Nanobody variants against Mini-ribonuclease 3

The target was Mini-ribonuclease 3 from the Terrabacteria group: MNTKLINIQVLALLGDAIYSLYIREKLIEVGYNDIEKIQKKQVEYVSAKGEVKALNYLIDNNLLTNDELDIVKRGRNYKNNSHPKNTDIITYKLSTGFESLLGDLYLNNNERLYEILNLIEVK

The starting nanobody, numbered sequentially along its chain: QVQLVESGGGLVQAGGTLKLSCAASGSITLIDEMAWYRQAPGKQRELVASINHLDFTNYADSVKGRFTISKDNAENTLYLRMNSLKPEDTAVYYCKAFRPRGTSYYIYWGQGTQVTVSS

Co-folded model of the target and the binder:
Amino acid sequence: MNTKLINIQVLALLGDAIYSLYIREKLIEVGYNDIEKIQKKQVEYVSAKGEVKALNYLIDNNLLTNDELDIVKRGRNYKNNSHPKNTDIITYKLSTGFESLLGDLYLNNNERLYEILNLIEVK
Amino acid sequence: QVQLVESGGGLVQAGGTLKLSCAASGSITLIDEMAWYRQAPGKQRELVASINHLDFTNYADSVKGRFTISKDNAENTLYLRMNSLKPEDTAVYYCKAFRPRGTSYYIYWGQGTQVTVSS
Repeated sequence: MNTKLINIQVLALLGDAIYSLYIREKLIEVGYNDIEKIQKKQVEYVSAKGEVKALNYLIDNNLLTNDELDIVKRGRNYKNNSHPKNTDIITYKLSTGFESLLGDLYLNNNERLYEILNLIEVK
Repeated sequence: QVQLVESGGGLVQAGGTLKLSCAASGSITLIDEMAWYRQAPGKQRELVASINHLDFTNYADSVKGRFTISKDNAENTLYLRMNSLKPEDTAVYYCKAFRPRGTSYYIYWGQGTQVTVSS
């Protein structure tokens, strides 16, 4: 299946689920065992701001390929006239780009997905 | 641990067909992605084709339409059917498996099988 034929917002939806799962698994692995603490801690990572922080780290350190950056740009540039009330439009669009990348990699290159996820520090 | 053993390589004339097999020790149902790579003399190892646990496939542009990747979970075997072979397909072909475990992962490589395409 060619993910370039898949609606970029569908890829972002998939990426959102993947990242939430990964962060929760990581928090359990580092020792969290309290549902309320996990719920509070995961927001540092899975919120739009947390996702943009991870994306900026990857970009600033030249850790993404040009093809991967193109996927991020497709997700960021999707025409949408609305955004969540508590998140500025730039942060929301960038987080959508990050999630689109993760969704694409889940379908096209699982190894690369995990390589990228493992570069993101979770404490 | 998963061990991978390739077979089916050999010498074939241009335009010919080969089918490579990669037998896995143990079940491949826990493997999220398997792939064929190849390495020609003096060149870097390159992806040829991959297939994941949802049966999504990816092919290098140079082999699209000529090669088909498939797997058989019951036989724990990955296949690469190579049609319309060209001299530039000459390489050692490697089987690769990717297995996630929690937030980490393992990568397994086979020893490779030689494919030689004569003009």

Every structure and binding outcome here was computed, not measured.

The first variant put threonine in place of the binder's Asp32 (CDR1) and leucine in place of Gly102 (CDR3). The starting design had no reliable pose from which to read contacts. The variant underperformed in silico and was equally unsettled, leaving the loss unexplained and the start as the current lead.

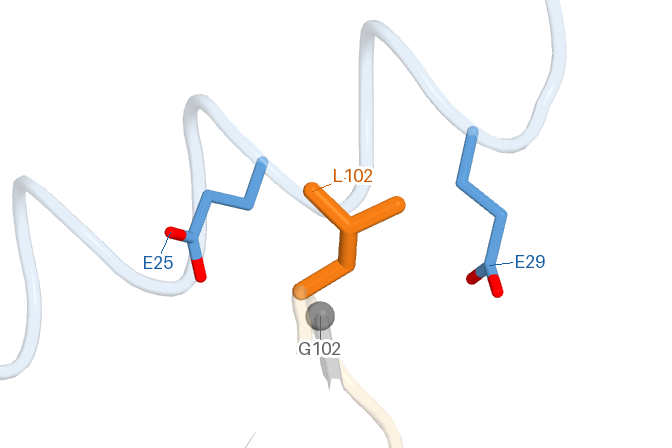
Leucine in place of Gly102 near Glu25 and Glu29, with the old side chain gray, the new one orange and target residues blue. The close-ups each come from a single predicted structure, whose polar contacts are dashed; the text follows the consensus of the predictions, so the two can differ.

Asparagine in place of Asp32 came with alanine in place of Pro100 (CDR3), again with no known contacts. This variant was superior by the score and became the current lead. A defined pose emerged, with Ala100 against the target's Tyr114 and Asn32 grazing its Asn110. Removing a charge or freeing the CDR3 backbone may have helped.

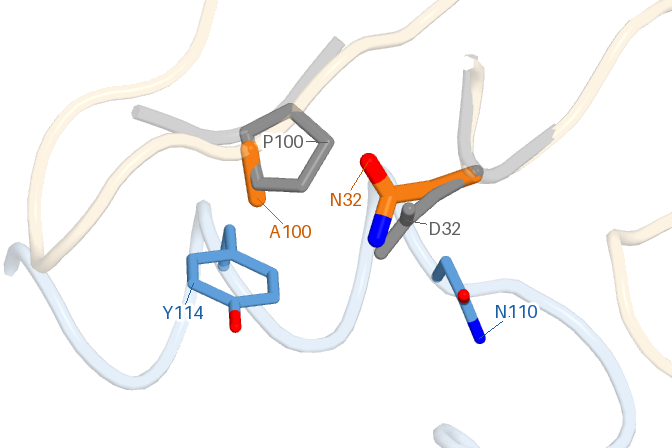
Alanine in place of Pro100 and asparagine in place of Asp32, with target Asn110 and Tyr114.

Proline in place of Thr57 (CDR2) was paired with isoleucine in place of Phe98 (CDR3). Thr57 had made a backbone-to-backbone hydrogen bond with the target's Met1, and Phe98 had rested on its Asn110, Glu111 and Tyr114. The predicted loss was large, and no dependable pose remained. Proline cannot donate a backbone hydrogen bond, which may have contributed.

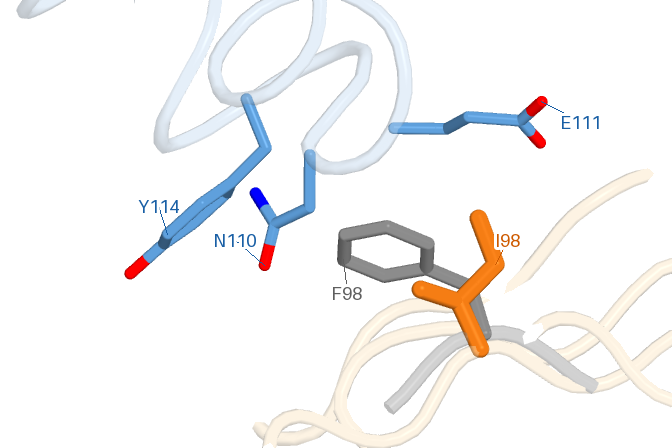
Isoleucine in place of Phe98, laid onto the earlier pose, with target Asn110, Glu111 and Tyr114.

Another variant had tyrosine in place of Phe98 and asparagine in place of His53 (CDR2), which had packed against and hydrogen-bonded to the target's Tyr106. It was far inferior by the score, with no settled placement. Losing the histidine ring or adding a hydroxyl at 98 could have been responsible.

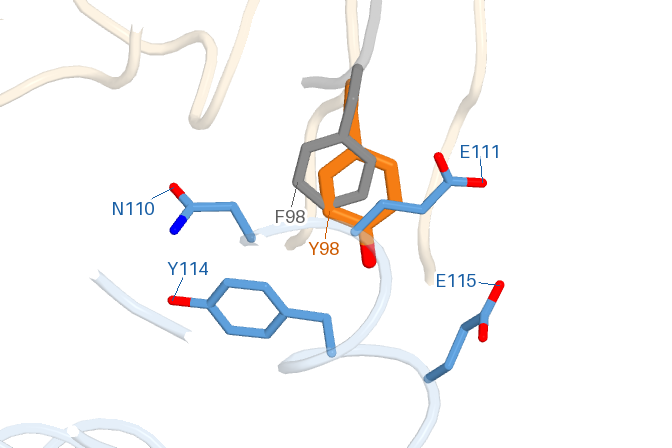
Tyrosine in place of Phe98, with target Asn110, Glu111, Tyr114 and Glu115.

Serine went in place of Phe56 (CDR2), which had covered the target's Met1 and Leu107, and leucine in place of Tyr105 (CDR3), which had lain against its Tyr114 and Asn118. By the model, this variant was much less likely to bind, and its pose became uncertain. Serine probably offered too little nonpolar surface for those hydrophobic neighbors.

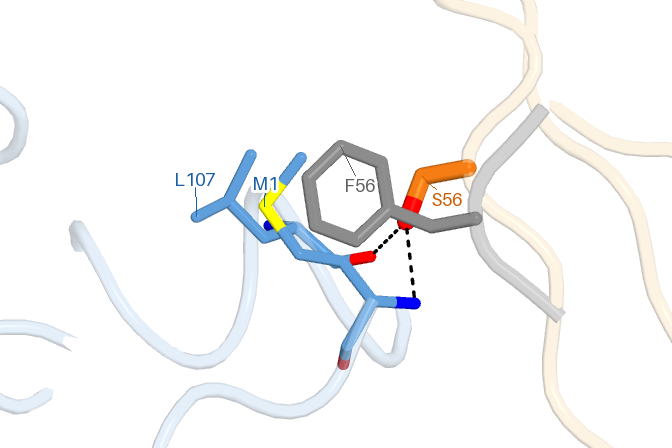
Serine in place of Phe56, with target Met1 and Leu107.

Tyrosine in place of Phe98 returned, alongside arginine in place of Glu33 (CDR1), which had packed against the target's Asn110 and hydrogen-bonded to its backbone. The predicted effect was strongly negative, with no trustworthy pose. Arginine may have been too long, although the tyrosine, shared with an earlier loss, was also suspect.

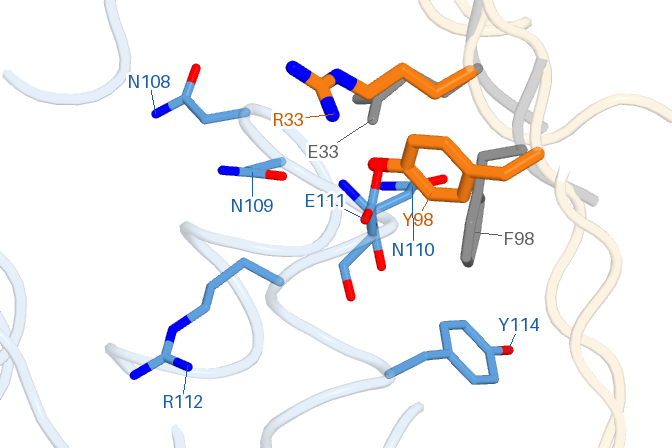
Tyrosine in place of Phe98 and arginine in place of Glu33, laid onto the earlier pose, with target Asn108 through Arg112 and Tyr114.

Isoleucine in place of Phe56 and proline in place of Tyr105 revisited the binder's contacts with Met1 and Leu107, and with Tyr114 and Asn118. The variant was about level by the score, so the current lead stayed. Ile56 kept both partners and added the target's Thr3, Pro105 only brushed Asn118, and the binder's Asn32 settled against Asn110. Hydrophobic bulk at 56 apparently sufficed, and this design could do without the ring at 105.

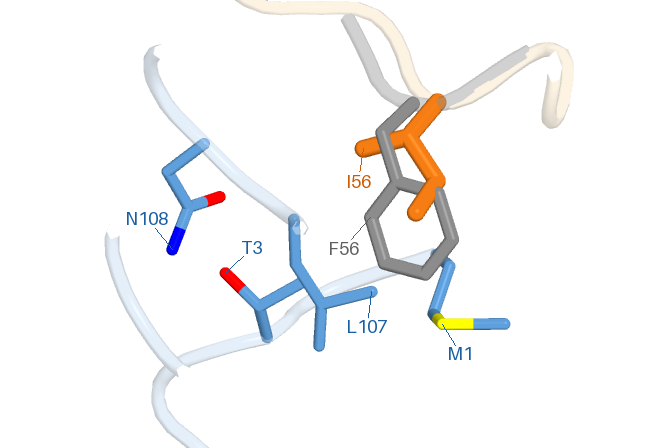
Isoleucine in place of Phe56, with target Met1, Thr3, Leu107 and Asn108.

Serine in place of Asn52 (CDR2) accompanied histidine in place of Gly102. Asn52 had hydrogen-bonded to the backbone of the target's Leu107, while Gly102 had skimmed its Glu25 and Tyr114. The pair underperformed badly in silico and left the pose unresolved. Histidine may have strained a turn that suited glycine.

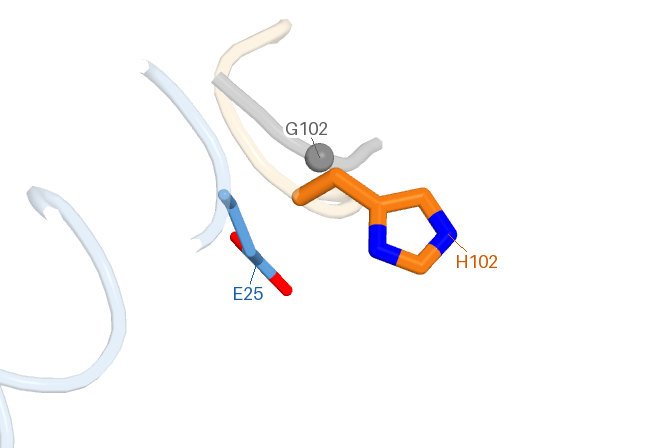
Histidine in place of Gly102, with target Glu25.

Isoleucine in place of Thr57, the backbone partner of target Met1, came with asparagine in place of Thr103 (CDR3). Thr103 had nestled against the target's Tyr22, Glu25 and Lys26, hydrogen-bonding to Glu29 and, through its own backbone, to Asn118. A large predicted loss followed, without a reliable pose. Threonine's compact pairing of methyl and hydroxyl may have fitted that site better than an amide.

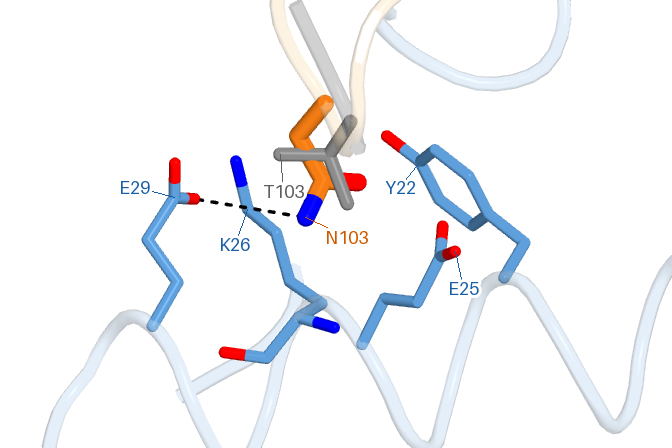
Asparagine in place of Thr103, with target Tyr22, Glu25, Lys26 and Glu29.

Tyrosine in place of His53 and valine in place of Phe98 altered the residues facing the target's Tyr106 and its Asn110, Glu111 and Tyr114. The variant was far less likely to bind, by the model, and could not be placed with confidence. Since both swaps for His53 came with a swap at 98, the cause stayed open.

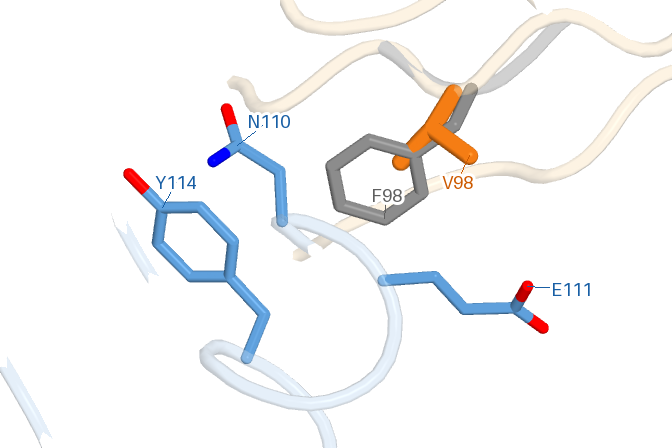
Valine in place of Phe98, with target Asn110, Glu111 and Tyr114.

Serine in place of Phe98 and valine in place of Tyr105 removed two rings that had both leaned on the target's Tyr114. The predicted effect was sharply negative, and no stable placement emerged. Losing both at once perhaps left that helix poorly covered.

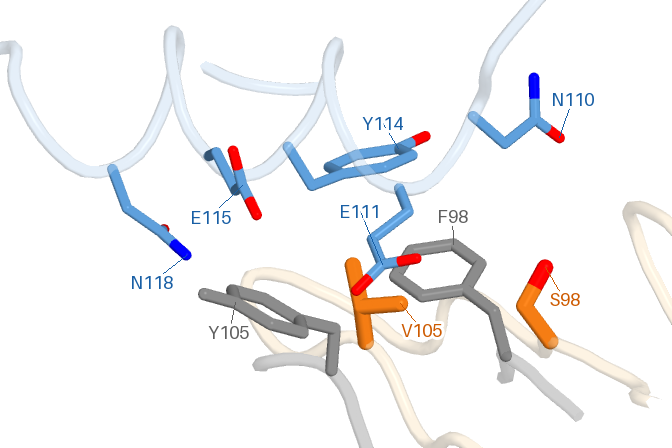
Valine in place of Tyr105 and serine in place of Phe98, with target Asn110, Glu111, Tyr114, Glu115 and Asn118.

Glutamine in place of Glu33 and threonine in place of Asn52 changed the residues bonded to the target backbone at Asn110 and Leu107. This variant outperformed the current lead in silico and replaced it. Both bonds survived. Gln33 added hydrogen bonds to the target's Asn109 and Glu111 backbone, and Thr52 packed against Leu107 and Asn108. Elsewhere on the binder, His53 moved its hydrogen bond from Tyr106 to Asn110, Asn32 settled on Asn110, Phe56 reached Thr3, and Ile107 left Glu111. A neutral amide, able to donate as well as accept hydrogen bonds, plausibly suited this polar loop, while threonine's methyl added packing.

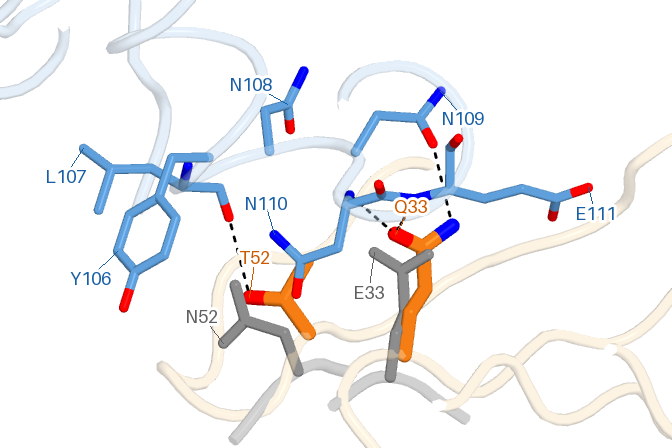
Glutamine in place of Glu33 and threonine in place of Asn52, with target Tyr106 through Glu111.

Arginine went in place of Thr52, seated against the target's Leu107 and Asn108, and leucine in place of Ala100, against its Tyr114. The result was much inferior by the score, with no clear pose. Both swaps added bulk, so crowding was a likely cause.

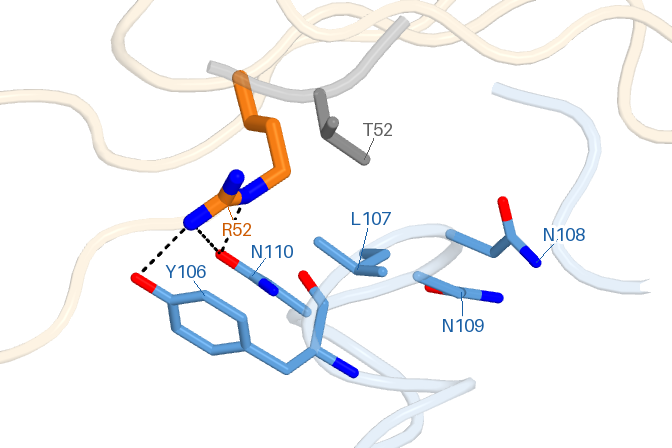
Arginine in place of Thr52, with target Tyr106 through Asn110.

Asparagine in place of Thr52 restored the original residue beside the target's Leu107, and came with glycine in place of Asp55 (CDR2), which had only grazed its Met1. The predicted loss was large. Asn52 kept the backbone bond but lost the packing, and Gly55 made no lasting contact. The binder's Gln33 and His53 lost their bonds to the Glu111 backbone and Asn110, although its Ile107 regained Glu111. Reduced packing or a floppier CDR2 could have been the reason.

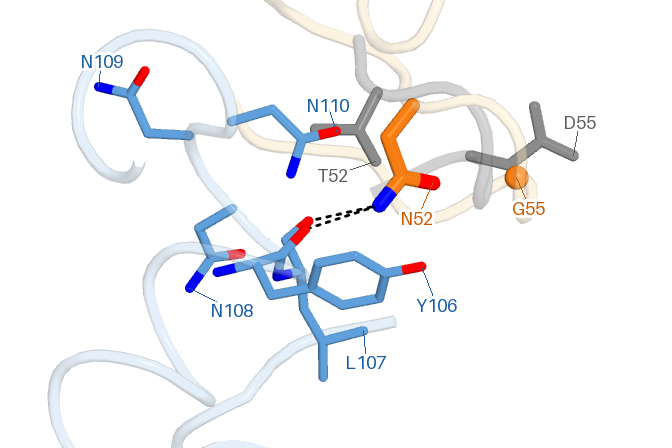
Asparagine in place of Thr52 and glycine in place of Asp55, with target Tyr106 through Asn110.

Glycine in place of Leu54 (CDR2) was combined with aspartate in place of Phe56. Leu54 had rested on the target's Tyr106, and Phe56 on its Met1, Thr3, Ile6 and Leu107. The variant underperformed severely in silico and had no reliable pose. Stripping hydrophobic cover while bringing a charge to that patch was probably costly.

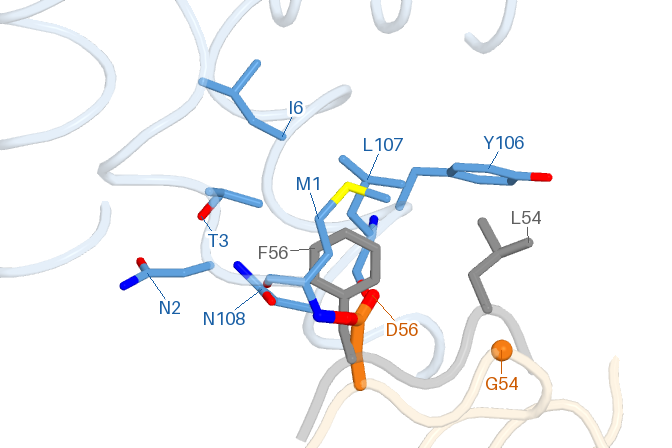
Aspartate in place of Phe56 and glycine in place of Leu54, with target Met1, Asn2, Thr3, Ile6 and Tyr106 through Asn108.

Glycine in place of Phe98 came with arginine in place of Ser104 (CDR3). Phe98 still lay against the target's Asn110, Glu111 and Tyr114, while Ser104 had no regular partner. The predicted gain was large, and this became the current lead. Neither new residue held a steady contact, but the binder's Tyr105 now packed against Asn110 and Glu111 and hydrogen-bonded to the Glu111 backbone. Glycine may have given Tyr105 room or flexibility that other residues at 98 had not, though arginine's share could not be separated.

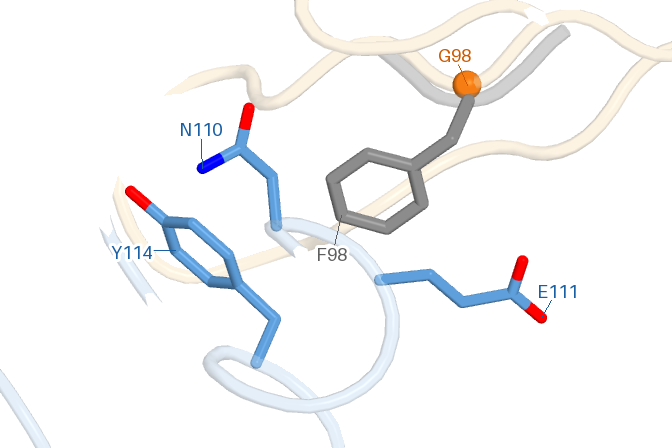
Glycine in place of Phe98, with target Asn110, Glu111 and Tyr114.

Serine in place of Asn32, which had packed against the target's Asn110, joined arginine in place of Lys96 (CDR3), which had formed a salt bridge with its Glu111. By the model, binding became far less likely. Both contacts persisted, and only the binder's Ile107 slipped off Glu111, which hardly explained so large a drop.

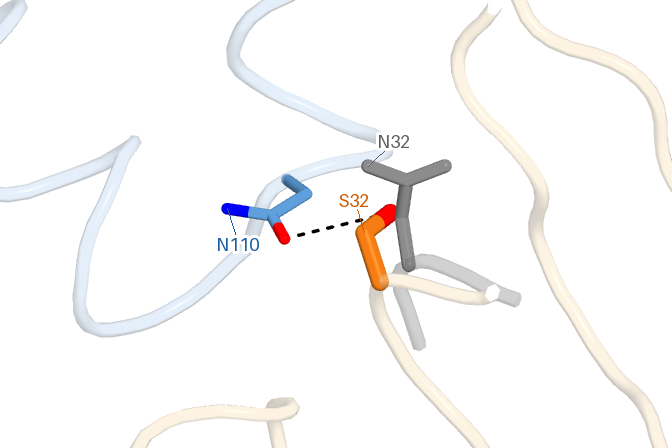
Serine in place of Asn32, with target Asn110.

Tyrosine went in place of Lys96, the salt-bridge partner of target Glu111, and isoleucine in place of Gly102, which lightly touched Glu25 and Tyr114. The variant was far inferior by the score. Tyr96 packed against and hydrogen-bonded to Glu111, while Ile102 gained nothing. The missing charge pair or a stiffer turn may have been responsible.

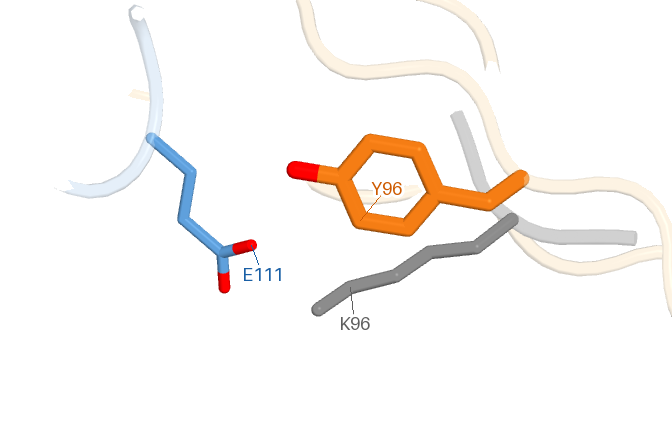
Tyrosine in place of Lys96, with target Glu111.

The best design overall carried Asn32, Gln33, Thr52, Gly98, Ala100 and Arg104. It far outperformed the start in silico and had a confidently predicted interface.

Its sequence: QVQLVESGGGLVQAGGTLKLSCAASGSITLINQMAWYRQAPGKQRELVASITHLDFTNYADSVKGRFTISKDNAENTLYLRMNSLKPEDTAVYYCKAGRARGTRYYIYWGQGTQVTVSS

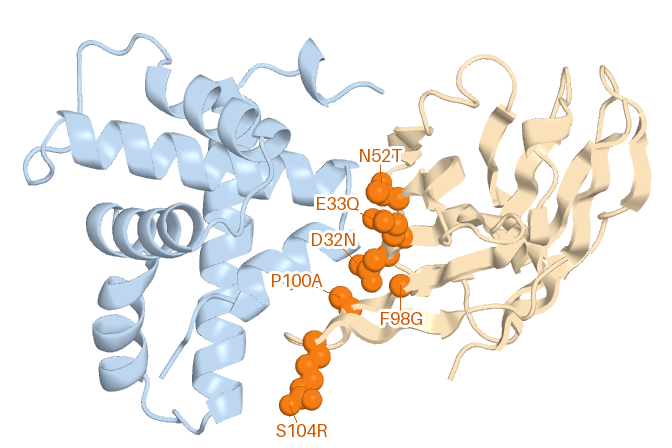
The whole final complex, with the target pale blue, the binder pale orange and side chains that differ from the start as orange spheres.

Because swaps came in pairs, each preference was an inference. The predictions favored neutral hydrogen-bonding side chains along the target's Leu107 to Asn110 stretch, supplied by the binder's Asn32, Gln33, Thr52, His53 and Asn58. They favored hydrophobic cover from Leu54 over target Tyr106, and from phenylalanine or isoleucine at 56 over Met1 and Leu107. In CDR3, they favored Lys96 paired with target Glu111, Ile107 packed beside it, a small Ala100 against Tyr114, and Thr103 among Tyr22, Glu25, Lys26 and Glu29. Tyr105 spanned the target's Asn110, Glu111 and Tyr114 once Gly98 and Arg104 were present.

The predictions argued against polar or charged residues at binder position 56, bulk at 52, 100 or 102, and replacing Thr57, Lys96 or Thr103. Position 98 called for care, since isoleucine, tyrosine, valine and serine all appeared in predicted losses, whereas glycine, with no steady target contact, appeared in the largest gain.